Minibinder replacements against a hydrogenase maturation protease

The target is the hydrogenase maturation protease from Ectothiorhodospira.

Target sequence: MGVLVIGIGSPFGEDTLGWEAVETLPPISGVNTLTLDRPGAGLIEAMKEQHSVILVDAMDAGGPPGAVHALSMDDLVHPDTTVSSHNLGVVGALALGKAMGVLPPTVHIIGIQMGSTPMPDEIRKSALARIHQQIRDWIS

Starting binder: EPIRFKDLDEALENLSPEQLERLRDFLRSVYRGDYSEEDYEQFRSEVSSVSNNPYWRFLFAQMEEIYYEAR

Backbone model:
């Protein structure tokens, strides 16, 4: 059974970390990679018929920039009433996929804590290394 | 308070097996772009009458994004 690692990001600033983590991941037998610039319908389509998926995405969980969070879907929260719902993000895509009955049996999320300023290169490199190690830990 | 992913499980459990099947068929039709606006509003109204779970707001918002992208 294979694993698909999906890096979510955009070409702007620190929002490329999910892409970079996937693009710099050393090849691992049984592991495929994909980058996406949106979590919407494209994410749902990518996860269909997969057994295991690891999502890598930027987040704001209140920790120091560069912190790496190893999460399950049960760890995800959605702001209720104080945040615009115009961007549903990964949580919205996962909720829709679950309601459609098309999510893989195993979904892991790696969240990369972003800050309000560009991440220093040393912090960025450390985050990438931790992301790669977390992926290896889940695969083994 | 933050809405957790387990709240979606509770929202789905509030539906009968028949309603859940209709929901899934409807969501697949939205994804394919082949549903009527009238059917969408009727289903949305039926779900709202049996559930106030806030995850329905997020699901309908996601469906509306797909709907406008398909149009």
């Amino acid at each position: 059974m294979g694993v698909l690692v999906i890096g979510i990001g955009s070409p702007f600033g620190e929002d490329t970390l999910g892409w970079e983590a996937v693009e710099t991941l050393p090849p691992i037998s049984g592991v495929n990679t994909l980058t996406l610039d949106r979590p919407g319908a494209g994410l749902i389509e990518a996860m269909k018929e997969q057994h295991s998926v690891i999502l890598v995405d930027a987040m704001d969980a209140g920790g120091p920039p560069g912190a790496v969070h190893a999460l399950s879907m049960d760890d995800l929260v959605h702001p209720d009433t104080t945040v615009s719902s115009h961007n549903l993000g990964v949580v919205g895509a996962l909720a829709l996929g679950k309601a459609m009955g098309v999510l893989p049996p195993t979904v892991h999320i790696i969240g990369i804590q972003m800050g309000s300023t560009p991440m220093p290169d040393e912090i960025r490199k450390s985050a990438l290394a931790r992301i790669h190690q977390q992926i290896r830990d889940w695969i083994s | 308070e933050p809405i957790r992913f387990k709240d979606l499980d509770e929202a789905l459990e509030n539906l009968s097996p028949e309603q859940l099947e209709r929901l899934r068929d409807f969501l697949r039709s939205v994804y394919r772009g082949d549903y009527s606006e009238e059917d969408y509003e009727q289903f949305r109204s039926e779900v709202s009458s049996v559930s106030n779970n806030p995850y329905w707001r997020f699901l309908f918002a996601q469906m509306e994004e797909i709907y406008y992208e398909a149009r």

All structures and binding effects here are computed predictions, not experimental findings.

Round 1 puts leucine in place of the binder's Arg22, phenylalanine in place of Tyr40 and valine in place of Ile66. The starting binder, our parent sequence, has no reliable docked position, so these residues have no assignable contacts. In this variant, predicted recognition of the target is poorer. Its placement is also uncertain, leaving the loss unexplained.

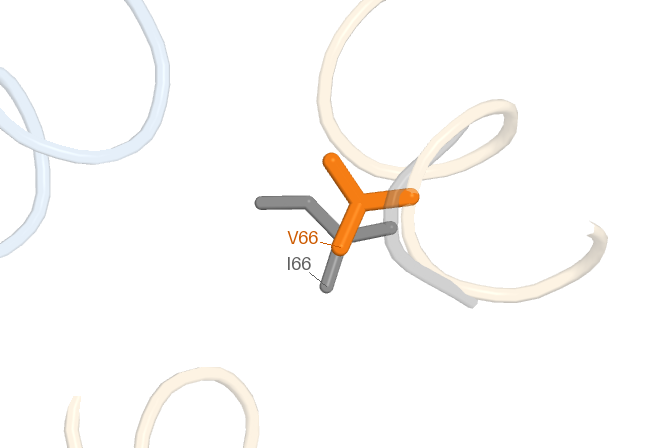
Valine in place of Ile66, with the old binder overlaid on the new pose and no target residue close enough to draw (close-ups show old side chains gray, new ones orange and target residues blue). In every panel, a dashed line is a polar contact in that particular model; the text follows the consensus of the predictions, so the two can differ.

Round 2 evaluates proline in place of Leu59, valine in place of Ala61 and methionine in place of Glu65, all in helix 4 and without known partners. The result is a looser predicted binder than the parent sequence, still with no dependable pose. Proline interrupts helical hydrogen bonding and may contribute.

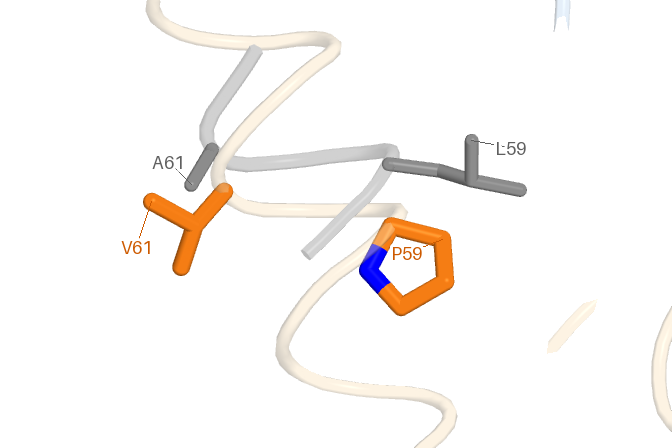
Proline at 59 and valine at 61, with the old binder overlaid on the new pose and no target residue within drawing range.

Round 3 has tryptophan in place of Phe5 in helix 1, with histidine in place of Phe58 and isoleucine in place of Ala61 in helix 4, again without established contacts. This sequence is predicted to bind more loosely. Docking stays unresolved, and no replacement can be singled out.

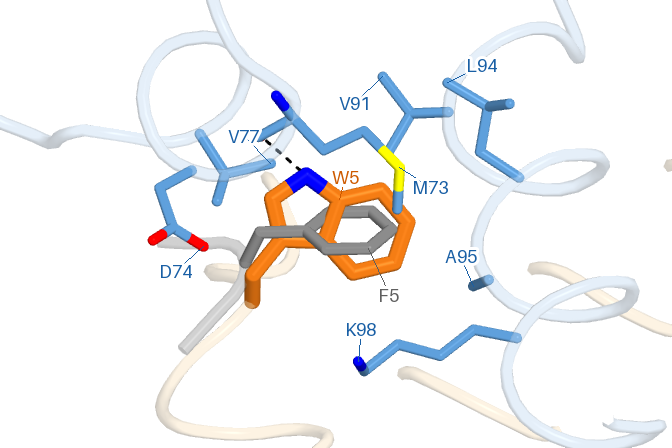
Tryptophan in place of Phe5, with target Met73, Val91, Leu94 and Ala95.

Round 4 tries glutamine in place of Glu1 at the N-terminus, arginine in place of Asp9 in helix 1 and tryptophan in place of Tyr31 in helix 2, none with a defined partner. The modelled binder holds the target less firmly. No trustworthy interface emerges to say why.

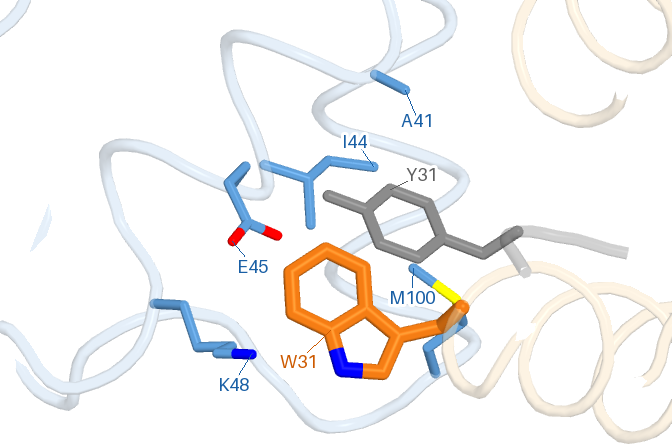
Tryptophan in place of Tyr31, with target Ala41, Ile44 and Met100.

Round 5 puts isoleucine in place of Leu8, a helix 1 residue with no assigned contacts. The variant is predicted to be about as good a binder as the parent sequence. Moving the side chain's branch point does not settle the docking, and the parent sequence stays.

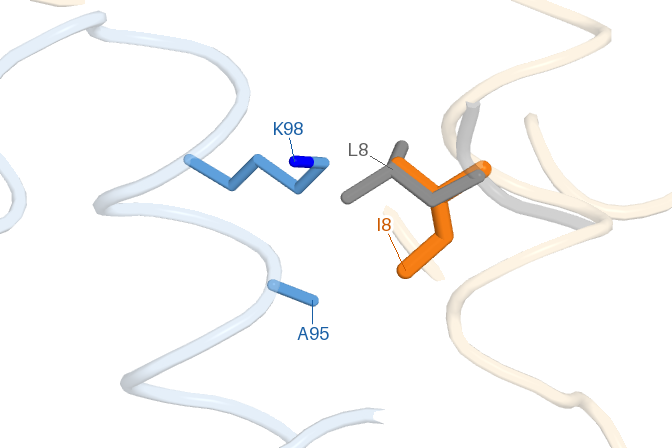
Isoleucine in place of Leu8, with target Ala95 and Lys98.

Round 6 puts isoleucine in place of Glu65, whose partners are likewise undefined. Predicted recognition is essentially intact. Trading this charge for a hydrophobic group yields no reliable pose either, and the replacement is not kept.

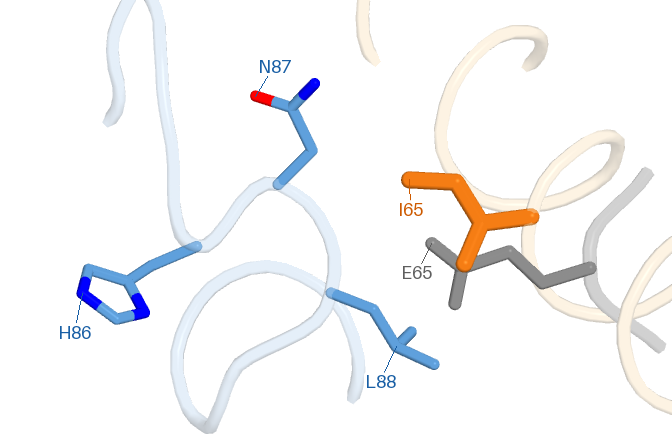
Isoleucine in place of Glu65, with target His86, Asn87 and Leu88.

Round 7 evaluates arginine in place of Pro2 in the N-terminal loop, with phenylalanine in place of Leu23 and leucine in place of Tyr31 in helix 2, all lacking known contacts. The result is a tighter predicted binder and becomes the parent sequence. A credible pose appears: Arg2 lies against target Val77, Phe23 grazes target Ala99, and Leu31 nestles against target Ala41, Ile44 and Met100. Leucine plausibly suits that nonpolar patch better than a bulky aromatic ring, though the credit belongs to the three replacements together.

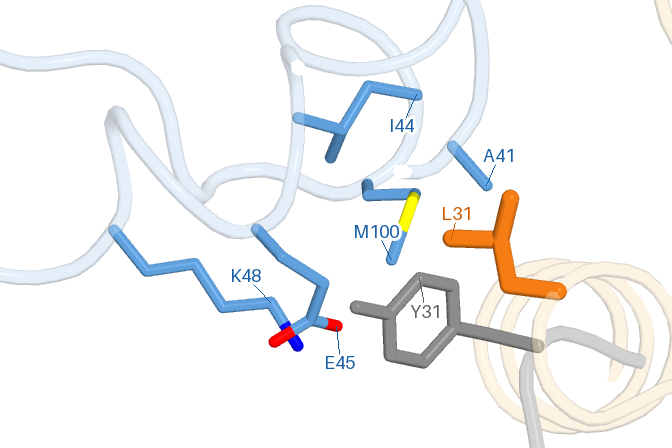
Leucine in place of Tyr31, with target Ala41, Ile44 and Met100.

Round 8 has tryptophan in place of Arg24, tyrosine in place of Leu31 and alanine in place of Glu69. Arg24 rests on target Ala99 and Met100 and hydrogen-bonds to their backbone, Leu31 covers the nonpolar patch, and Glu69 brushes target Arg38. This sequence is predicted to bind far more loosely, and the pose becomes unreliable. Losing arginine's hydrogen bonds, leucine's fit or both could account for it.

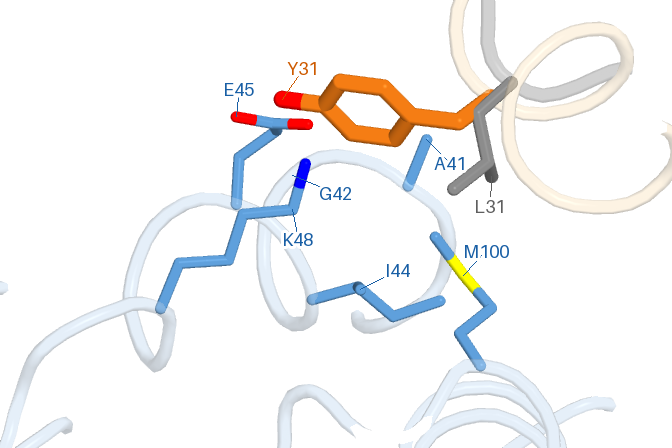
Tyrosine in place of Leu31, overlaid on the earlier pose, with target Ala41, Ile44 and Met100.

Round 9 puts valine in place of Ile3, a loop residue whose backbone hydrogen-bonds to the backbone of target His78. The modelled binder holds the target about as firmly, and the parent sequence stays. Val3 only skims target Val77, His78 and Pro79, without that bond, suggesting this parent depends little on it.

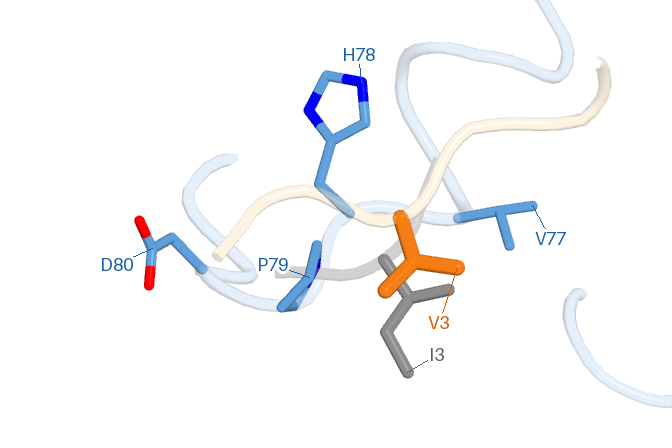
Valine in place of Ile3, with target Val77, His78 and Pro79.

Round 10 tries alanine in place of Phe23, phenylalanine in place of Ala61 and aspartate in place of Glu65. Phe23 and Glu65 lightly touch target Ala99 and Ser84, respectively, while Ala61 has no persistent contact. The variant is predicted to be much the weaker binder, with no dependable pose. Such light contacts hardly explain that, although shrinking Phe23 might disturb the binder's own packing.

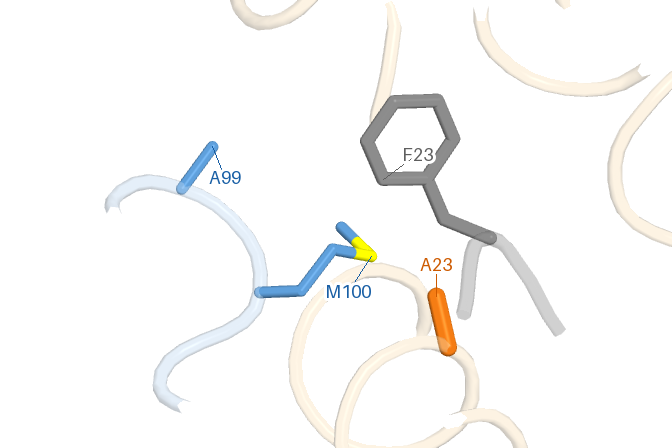
Alanine in place of Phe23, with target Ala99 and Met100.

Round 11 combines valine in place of Ile3, the backbone partner of target His78, with leucine in place of Arg57 and tyrosine in place of Glu64, helix 4 residues without steady target contacts. Predicted recognition is poorer, and the docking turns uncertain. Since valine alone is tolerated in this parent sequence, suspicion falls on the helix 4 replacements or the combination.

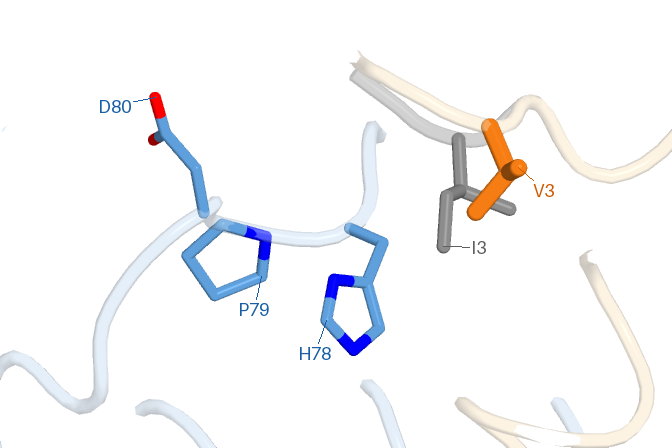
Valine in place of Ile3, with target His78, Pro79 and Asp80.

Round 12 evaluates glutamate in place of Arg4, asparagine in place of Phe5 and lysine in place of Glu69. Phe5 sits against target Met73, Leu76, Val91, Leu94 and Ala95, whereas Arg4 just reaches target Leu76 and Val77, and Glu69 target Arg38. The result is a far looser predicted binder without a reliable pose. Small, polar asparagine probably cannot fill that hydrophobic pocket, though the charge reversals may also matter.

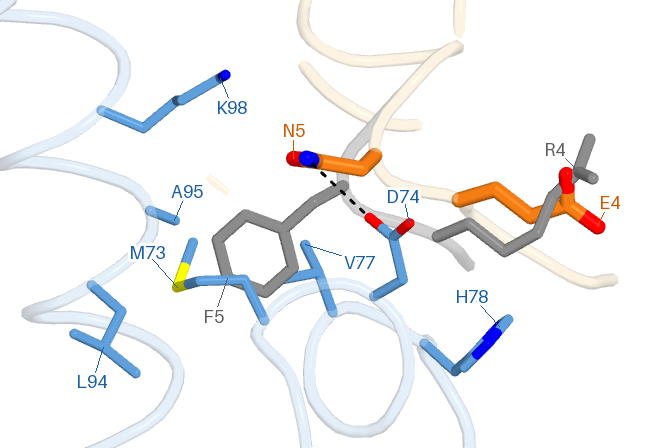
Asparagine at 5 and glutamate at 4, with target Met73, Val77, Leu94 and Ala95.

Round 13 has lysine in place of Phe5, tryptophan in place of Ala61 and arginine in place of Met63. Phe5 occupies the pocket, Ala61 has no steady partner, and Met63 grazes target Leu96. This sequence is predicted to bind much more loosely and cannot be placed with confidence. Burying lysine's charge is likely costly, but it is not tested alone.

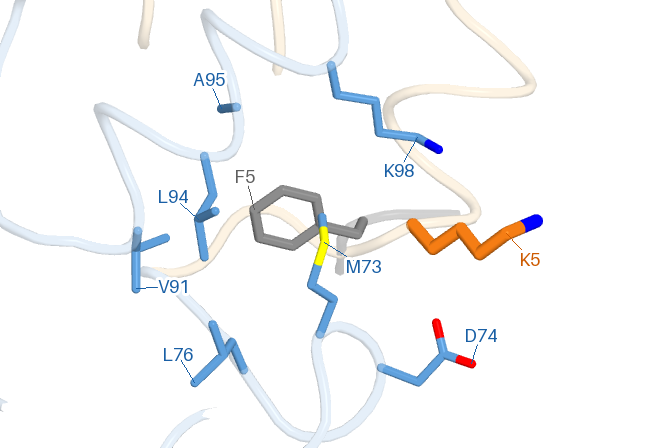
Lysine in place of Phe5, overlaid on the earlier pose, with target Met73, Val91 and Leu94.

Round 14 tries asparagine in place of Arg2, isoleucine in place of Phe5 and valine in place of Arg24. The old residues meet target Val77, the hydrophobic pocket and the Ala99–Met100 backbone, respectively. The modelled binder holds the target far less firmly and loses its defined pose. Isoleucine may be the wrong shape despite being hydrophobic, and valine's side chain cannot supply arginine's hydrogen bonds.

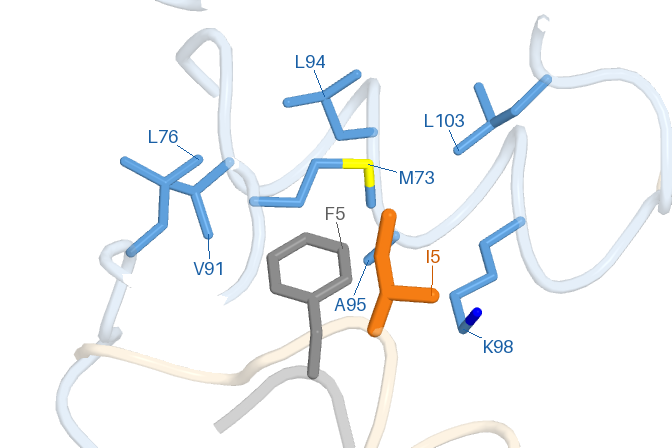
Isoleucine in place of Phe5, overlaid on the earlier pose, with target Met73, Leu76, Val91 and Leu94.

Round 15 puts glutamine in place of Leu12, which leans on target Ala99 from helix 1. The variant is predicted to be the weaker binder. Gln12 still touches Ala99, but binder Phe58 loses contact with target Val91 and Gly92. A polar amide probably suits alanine's methyl group less well and may shift how the helices sit.

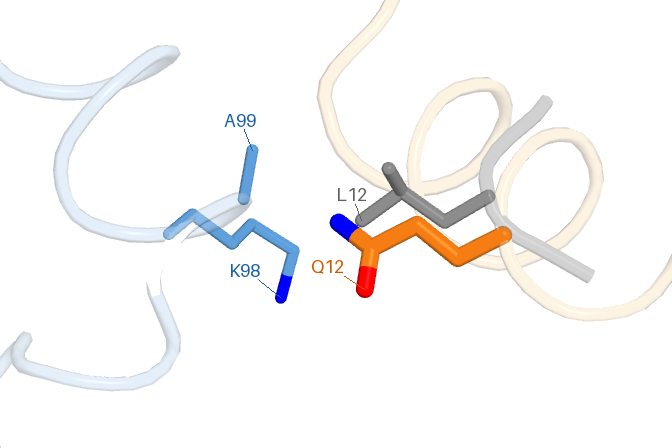
Glutamine in place of Leu12, with target Lys98 and Ala99.

Round 16 puts arginine in place of Glu64, which has no persistent target contact. Predicted recognition is far better, and this becomes the parent sequence. Arg64 has no steady partner either, so the changes lie elsewhere. Binder Ile3 and Phe5 now press against target His78, the Ile3 backbone hydrogen-bonds to His78 in a new way that replaces the backbone-to-backbone link, and binder Phe58 leaves target Val91. Reversing a charge on this acidic binder may improve electrostatics or helix stability, but direct contacts do not explain the gain.

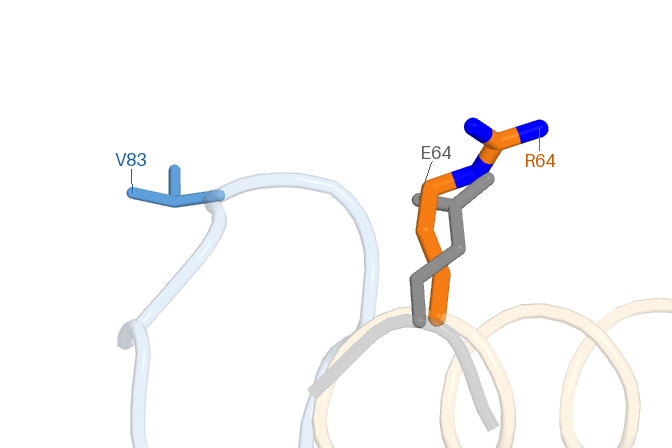
Arginine in place of Glu64, with target Val83.

Round 17 evaluates valine in place of Ile3, which now both hydrogen-bonds to and lies against target His78. The result is a far looser predicted binder. Val3 still touches His78, but the hydrogen bond goes, binder Phe5 parts from His78, and binder Phe58 and Ala61 lose target Thr81. Unlike the parent sequence of round 9, this one seems to need isoleucine's extra carbon to hold the target's loop in position.

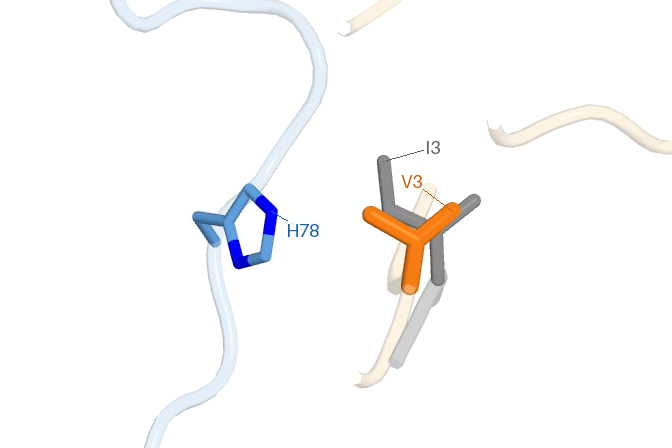
Valine in place of Ile3, with target His78.

The best design overall comes from round 16 and carries Arg2, Phe23, Leu31 and Arg64. It has a confident modelled interface and is predicted to bind far better than the start.

Final binder: ERIRFKDLDEALENLSPEQLERFRDFLRSVLRGDYSEEDYEQFRSEVSSVSNNPYWRFLFAQMREIYYEAR

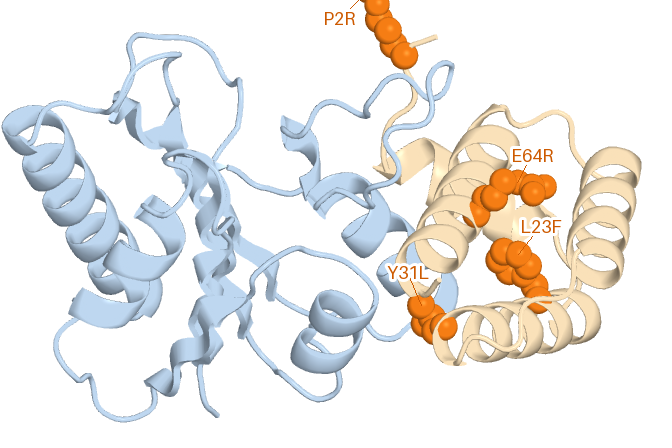
The final complex, with the target pale blue, the binder pale orange and side chains that differ from the start as orange spheres.

The predictions favor nonpolar side chains against the target's helices. Binder Phe5 fills the pocket around target Met73, Val91, Leu94 and Ala95, and Leu31 covers target Ala41, Ile44 and Met100. Binder Leu8, Leu12, Leu27, Leu59 and Ile66 spread over the surface formed by target Leu88, Ala95, Leu96, Ala99 and Met100.

Around that core, the model favors matched polar groups: binder Arg24 bonding to the target's Ala99–Met100 backbone, Asp9 forming a salt bridge with target Lys98, and Glu65 and Glu69 bonding to the target loop from Ser84 to Leu88. Binder Ile3, Tyr55 and Phe58 gather around target His78, and arginine is preferred to glutamate at 64 despite lacking a steady contact. Many of these positions are never varied alone, so their roles are inferred.

The predictions argue against glutamine at 12 and, once Arg64 is present, valine at 3. More tentatively, since the evidence comes from combined replacements, avoid large aromatics at 31 and giving up Phe5 or Arg24.